Student: The target is an MpsC domain-containing protein from Bacillota, annotated as part of a Na+-translocating membrane potential-generating system. What is its site like?

Target sequence: MTKSKKKLESELNEAFIKLHRDLIGRGPQEIKTYIVQDMIIARFKGVLTIEEKHLVNHQYGKKLVKQMRQVLREMYSQDFEKIVEQYTNCTVLSSHSDISTRMGERIEVFILDKNLEKLLD

Starting minibinder, 94 residues: ESYDERESVEQLKSAAEKIIPLMRAWLQGEGKEKFNAVANYLVDNDIDDDDEMTKVTMKAFGLNKDEAAQFVHVFVKQIKKKAKEEKEAKEAAQ

The two are predicted to dock like this:
Amino acid sequence: MTKSKKKLESELNEAFIKLHRDLIGRGPQEIKTYIVQDMIIARFKGVLTIEEKHLVNHQYGKKLVKQMRQVLREMYSQDFEKIVEQYTNCTVLSSHSDISTRMGERIEVFILDKNLEKLLD
Amino acid sequence: ESYDERESVEQLKSAAEKIIPLMRAWLQGEGKEKFNAVANYLVDNDIDDDDEMTKVTMKAFGLNKDEAAQFVHVFVKQIKKKAKEEKEAKEAAQ
């Protein structure tokens, strides 16, 4: 059901905000979460610190920010996957992440073992 | 807020160059005794103040103040938080 999908997207959104704040010490400005077929797509907006915003104005500084963010992603990726599994009752088969230094956004994509969108109707 | 000075950006670049190898070492499990000792010290002594964490970080990793402050901001707080969660989870399981 479309309303059930919207509710789950909202619940995931709230859980991701809380987890981000609890683990990283600051929340993003905004998260938008979408359930699409067997995927969950989350966009985290406003994730760069003031210092990182200064660094990304320079080619070499962009590389430094991406390197630092790679370690942080590896540190926390399983915590985000657990949230997805808890709320969807699906298994996360893989997850994929990148940060855009142009927009200060992170995108996460979780690949599920089921077509969750179809199951929610 | 005064943030956009060219000298400040060069300091951030220099600090990042020093701390990235430390972050990679942590990921690879290198020197984990030092990382664990620092994180547990901060947790056990309830050190939440950025200036105090910076002083501990300067001594532990041989960093100057600016480098240590940046390392605290981007990384040391995170390993401290993970160590605190592990301690609390262990206590809850007893």
């Amino acid at each position: 059901m479309t309303k059930s999908k919207k509710k789950l997207e909202s619940e995931l959104n709230e859980a991701f905000i809380k987890l981000h704040r609890d683990l990283i010490g600051r929340g993003p400005q905004e998260i938008k979460t979408y359930i699409v077929q067997d995927m969950i797509i989350a966009r985290f907006k406003g994730v760069l610190t003031i210092e990182e915003k200064h660094l990304v104005n320079h080619q070499y500084g962009k590389k430094l920010v991406k390197q630092m963010r790679q370690v942080l992603r590896e540190m926390y990726s399983q915590d985000f996957e657990k949230i997805v599994e808890q709320y969807t009752n699906c298994t996360v088969l893989s997850s994929h992440s990148d940060i855009s230094t142009r927009m200060g956004e992170r995108i996460e994509v979780f690949i599920l073992d089921k077509n969750l969108e179809k199951l929610l109707d | 807020e005064s943030y956009d000075e060219r000298e400040s950006v060069e300091q951030l670049k220099s600090a990042a160059e020093k701390i990235i190898p430390l972050m990679r070492a942590w990921l690879q499990g290198e020197g984990k005794e030092k990382f664990n000792a620092v994180a547990n010290y901060l947790v056990d002594n309830d050190i939440d103040d950025d200036d105090e964490m910076t002083k501990v970080t300067m001594k532990a990793f041989g960093l100057n103040k600016d480098e240590a402050a940046q390392f605290v901001h981007v990384f040391v707080k995170q390993i401290k938080k993970k160590a605190k969660e592990e301690k609390e989870a262990k206590e809850a399981a007893q």

Tutor: The site is mostly helical, with nonpolar target residues such as L23, L64, M68 and M75 alongside acidic D22, E51 and D79. The binder covers it with helices 1 and 4. All structures here are predicted, and each effect comes from comparing computed interfaces, with nothing measured.

Student: Let's compare each mutant with the parent, the best binder so far. What does E17→R + I19→W do?

Tutor: It is expected to hurt. In the parent's helix 1, E17 hydrogen-bonds to target Y60 and I19 rests against target M68. The mutant cannot be placed reliably on the target. Either the charge reversal or the bulky tryptophan could be responsible.

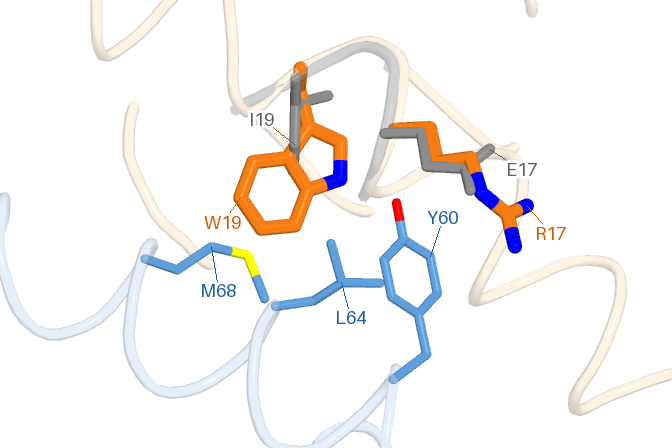
E17→R + I19→W overlaid on the parent's pose, with old side chains gray, new ones orange, and target Y60, L64 and M68 blue. Throughout, dashed lines are the polar contacts of just the one model drawn; only those that persist from model to model count as bonds in the text.

Student: And E17→M + K82→F?

Tutor: This ranks lower, and its pose is uncertain. Methionine cannot reproduce E17's hydrogen bond to target Y60. On helix 4, binder K82 touches target M75 and Y76 and forms a salt bridge with D79, which phenylalanine cannot do. The effects of the two mutations can't be separated.

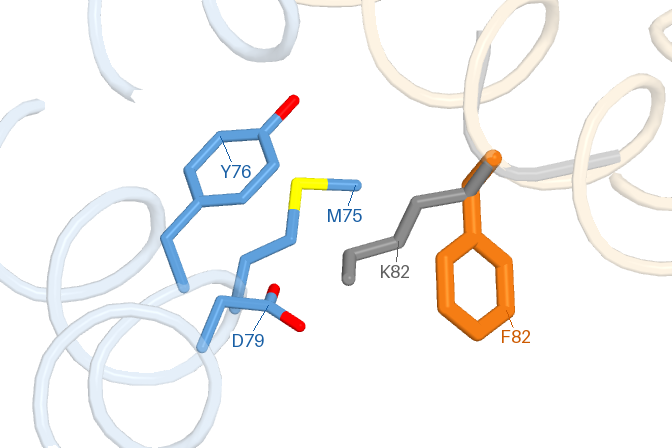
K82→F overlaid on the parent's pose, near target M75, Y76 and D79.

Student: What about Q78→P?

Tutor: The modelled interaction gets weaker. Binder Q78, in helix 4, hydrogen-bonds to the backbone of target I24 and lies against I24, M75 and Y76. Proline cannot donate that bond and tends to strain helices, which may explain why no dependable pose emerges in this background.

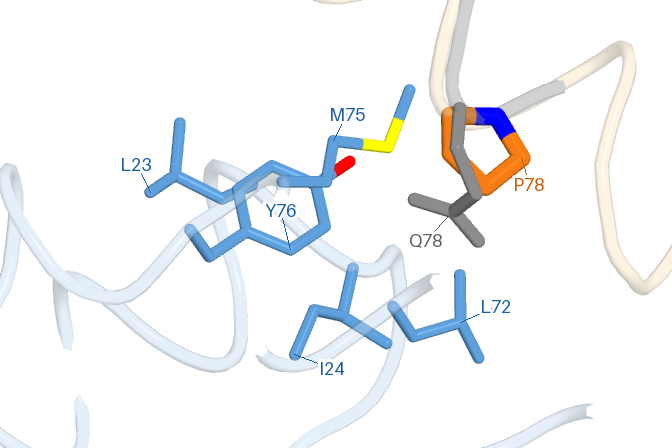
Q78→P overlaid on the parent's pose, near target I24, M75 and Y76.

Student: How does E1→M fare?

Tutor: It ranks about the same, so the start remains the parent. Binder E1, at the chain's tip, has no lasting target contact, and methionine only grazes target H58. Binder I19 also loses its contact with target M68, at no evident cost.

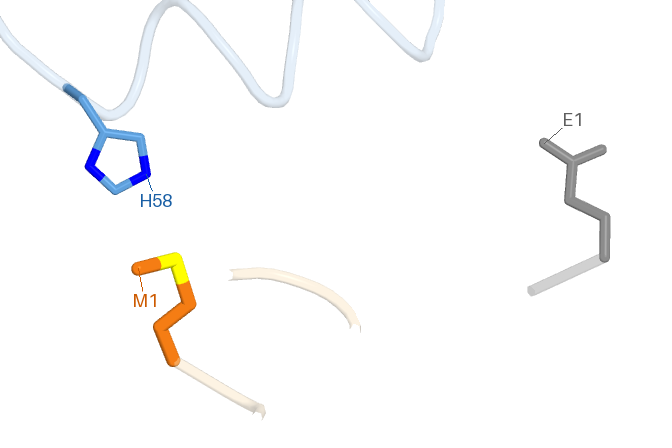
E1→M near target H58, with the parent overlaid on the mutant's pose.

Student: What happens with E7→L + K81→F?

Tutor: The pair is predicted to improve binding, and both are carried forward. Position 7, in helix 1, makes no consistent target contact either way. In helix 4, F81 gives up lysine's hydrogen bond to the backbone of target D22 but still lies against D22 and L23, where a ring plausibly suits the leucine. Elsewhere, binder Q70 now touches target E51, binder H73 hydrogen-bonds to that glutamate, and binder F75 reaches target L72. This comparison alone cannot divide the credit.

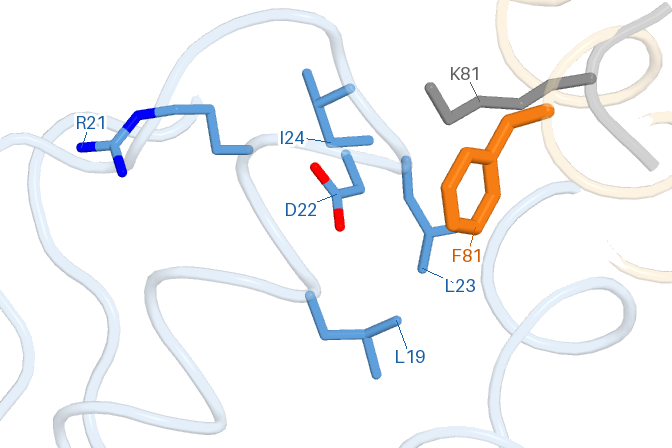
K81→F beside target L19, D22 and L23.

Student: And L27→R on that parent?

Tutor: It is predicted to be very damaging. Binder L27, in helix 1, sits against target V71 and E74. Arginine might seem a good partner for the glutamate, yet the mutant finds no convincing pose. Nonpolar contact with the valine probably matters more.

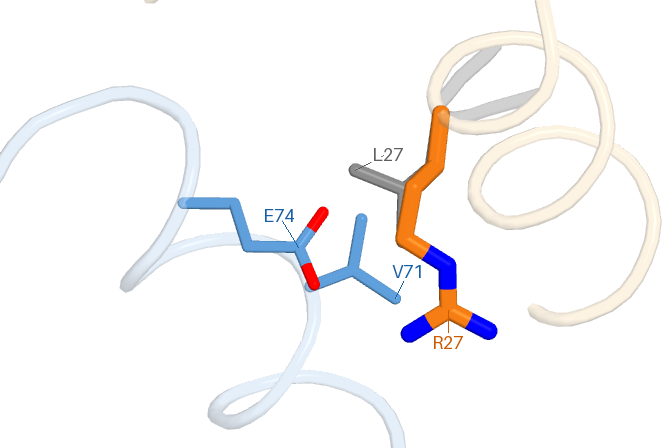
L27→R beside target V71 and E74.

Student: What does F75→W + F81→L give?

Tutor: A much lower rank, with no trustworthy placement. Binder F75, in helix 4, nestles among target V71, L72 and M75, while binder F81 covers target D22 and L23. Tryptophan may crowd the first patch, or leucine may underfill the second.

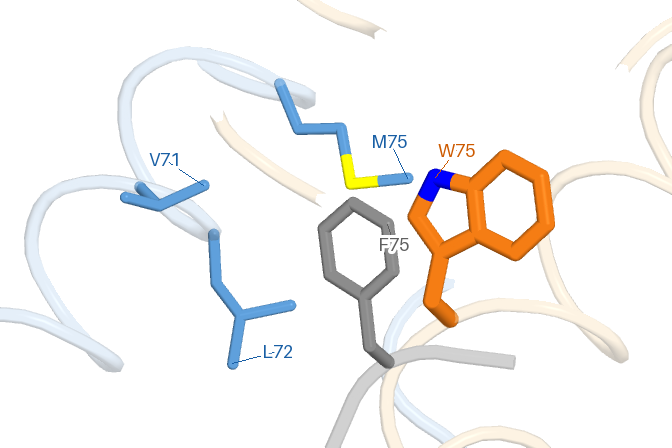
F75→W with target V71, L72 and M75.

Student: What about F75→L alone?

Tutor: That is predicted to impair binding. Where phenylalanine spans target V71, L72 and M75, leucine merely brushes M75, and binder K13 loses touch with target L55. Being hydrophobic seems insufficient here without the ring's reach.

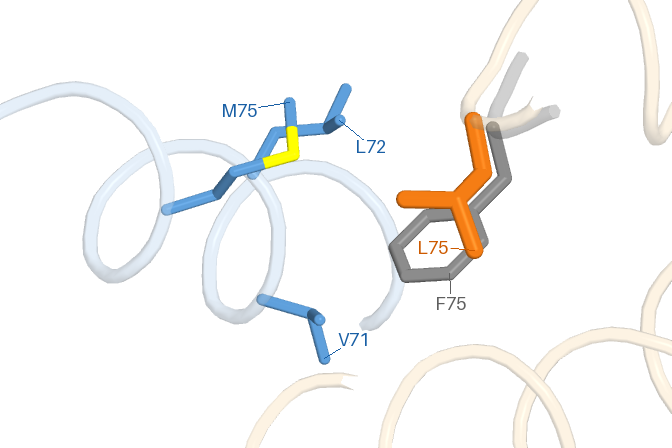
F75→L with target V71, L72 and M75.

Student: How does Q78→P fare on the current parent?

Tutor: Here it is expected to help, and this mutant becomes the parent. Before the mutation, Q78 hydrogen-bonds to the backbone of target L23 and touches L23, L72 and M75. Proline keeps the nonpolar contact with L23 and M75, while binder F75 loses target M75. These contacts don't explain the gain. However, glutamine sits differently here than in the start, so the reversal may reflect the surroundings created by E7→L + K81→F.

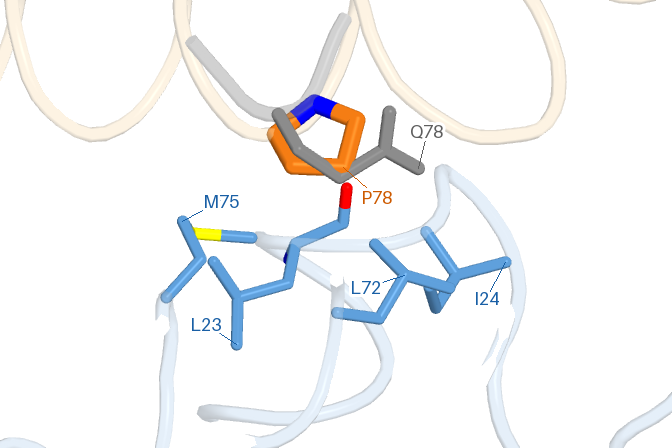
Q78→P among target L23, I24, L72 and M75.

Student: And Q70→L?

Tutor: The modelled interaction gets far weaker. Both side chains touch target E51 from helix 4, but with leucine the binder shifts. Its H73 leaves target T49 and E51, and its R24 loses a hydrogen bond to target Q67. A polar residue probably suits this acidic neighbour better.

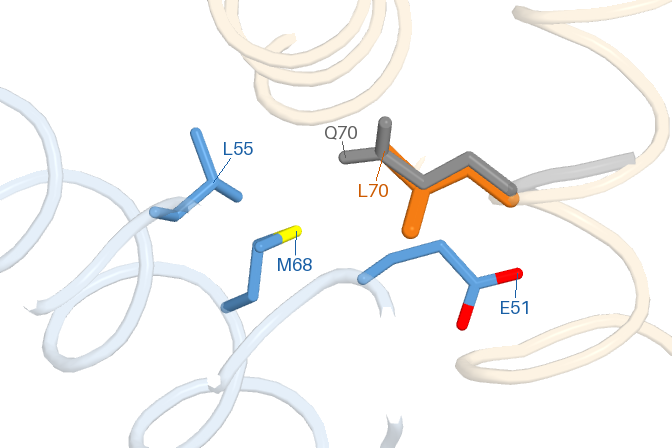
Q70→L near target E51, L55 and M68.

Student: What does M23→G do?

Tutor: It ranks higher and is kept in the parent. Binder M23, in helix 1, presses against target M68 and V71, whereas glycine only skims V71 and M75. Binder L27 now reaches target M75, and binder F75 gains target M68 and M75. In exchange, binder P78 and K82 lose their packing against target M75, and binder R24 its bond to target Q67. Glycine usually destabilizes a helix, but removing bulk may let the neighbours settle closer.

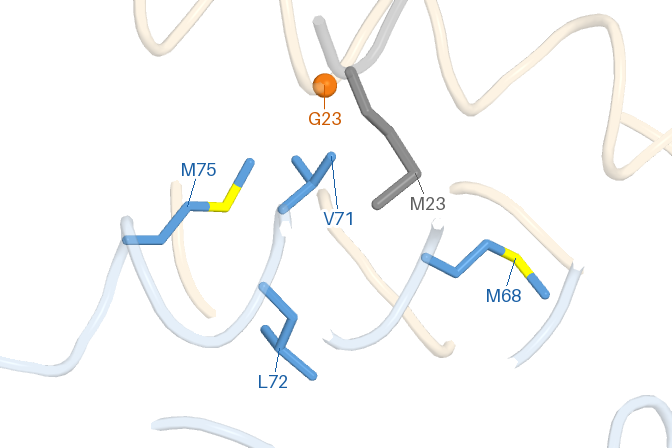
M23→G facing target M68, V71, L72 and M75.

Student: What if lysine returns, with F81→K?

Tutor: That is expected to hurt. In this parent F81 contacts target L19, D22 and L23, and lysine keeps only D22 and L23. This isolates position 81 and suggests that the ring contributes by covering both leucines.

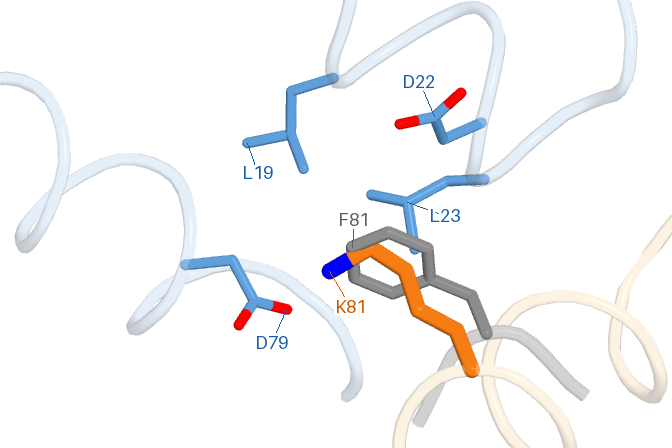
F81→K beside target L19, D22 and L23.

Student: And F81→N + E85→R?

Tutor: Predicted binding is greatly impaired, although some new contacts look attractive. Binder E85, in helix 4, sits near the like charge of target D79, whereas arginine touches target L19 and forms a salt bridge with D22. Binder N81 touches target L23 and hydrogen-bonds to its backbone. But the ring is gone, binder L12 loses target H54, and binder Q70 and H73 lose their contact and hydrogen bond, respectively, with target E51. The new bonds apparently cannot compensate, though neither mutation can be blamed alone.

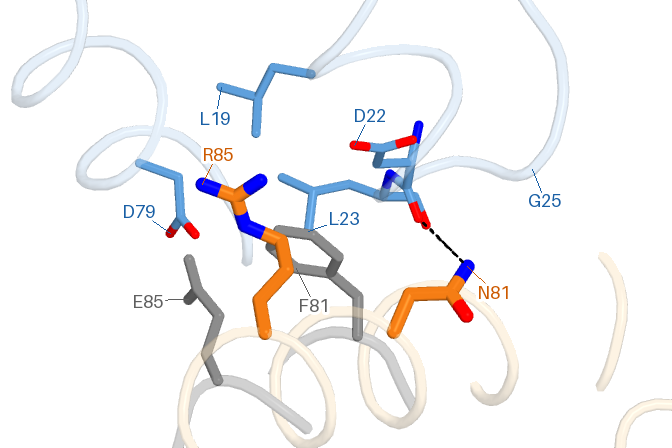
F81→N + E85→R near target L19, D22, L23 and D79.

Student: How about K77→A?

Tutor: It is predicted to be tolerated, with no real change, so the parent keeps lysine. Either residue touches target I24 from helix 4, and binder P78 regains target M75. Lysine's length and charge appear dispensable here.

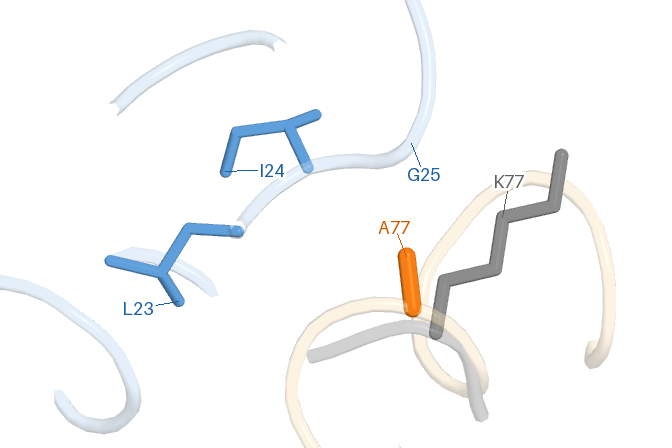
K77→A next to target L23, I24 and G25.

Student: And R24→Q?

Tutor: The rank is essentially unchanged, and the parent stays. Arginine and glutamine both lean on target V71 from helix 1, so that contact seems to need no charge.

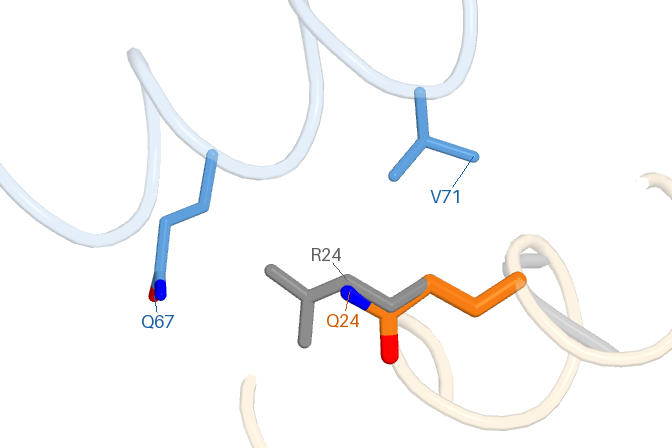
R24→Q next to target Q67 and V71.

Student: What happens with G23→I + K82→R?

Tutor: It ranks far lower, and its placement is unreliable. The parent's G23 lies lightly against target V71 and M75, while its K82 hydrogen-bonds to the backbone of target M75 and pairs with D79. Isoleucine may refill the space glycine opens, or arginine may fit poorly despite keeping the charge.

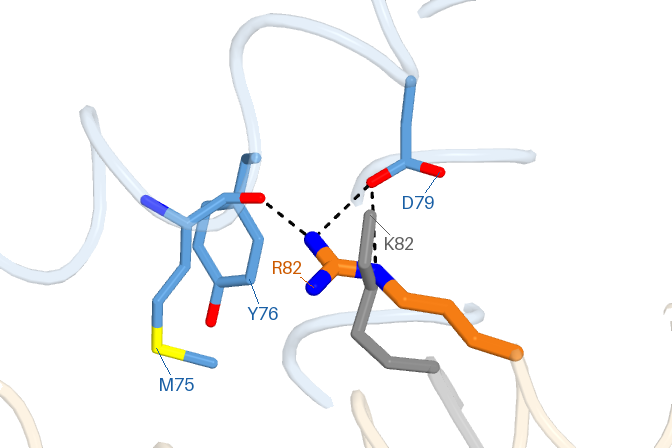
K82→R near target M75, Y76 and D79.

Student: And K82→S?

Tutor: It is predicted to be severely damaging, leaving no credible pose. Serine is uncharged and probably too short to replace lysine's links to target D79 and the M75 backbone. As a lone mutation, it points to binder K82 as an anchor.

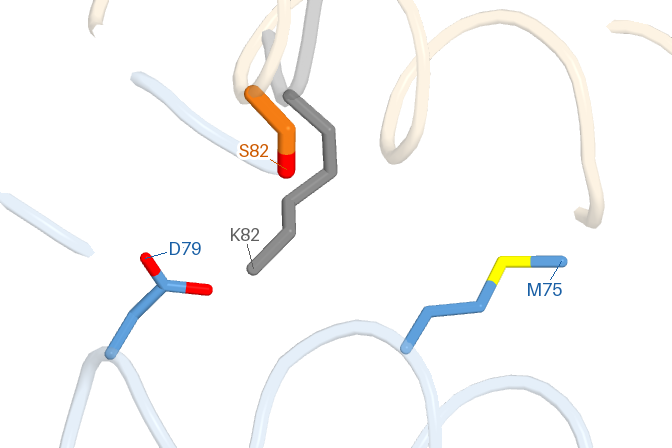
K82→S overlaid on the parent's pose, near target M75 and D79.

Student: Which design ranks highest overall?

Tutor: The one carrying E7→L + M23→G + Q78→P + K81→F. It ranks far above the start, and its interface is predicted with confidence.

Final sequence: ESYDERLSVEQLKSAAEKIIPLGRAWLQGEGKEKFNAVANYLVDNDIDDDDEMTKVTMKAFGLNKDEAAQFVHVFVKPIKFKAKEEKEAKEAAQ

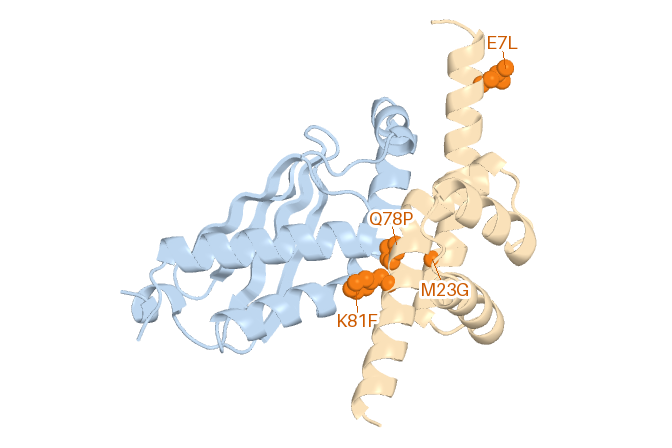
The final complex, with the target pale blue, the binder pale orange and side chains that differ from the start as orange spheres.

Student: So what does this target want from a binder?

Tutor: The predictions favor a fitted nonpolar core, with binder F75 against target M68, V71, L72 and M75, binder L27 alongside, and binder F81 over target L19 and L23. They prefer glycine to methionine at binder position 23, and proline at 78 only in the background containing L7 and F81. Around that core they favor polar partners: binder K82 for target D79, binder Q70 and H73 for target E51, and possibly binder E17 for target Y60, though E17 is never changed alone.

Binder positions 1, 24 and 77 tolerate the mutations tried. The predictions argue against arginine at 27, leucine at 70, giving up phenylalanine at 75 or 81, and removing the lysine at 82.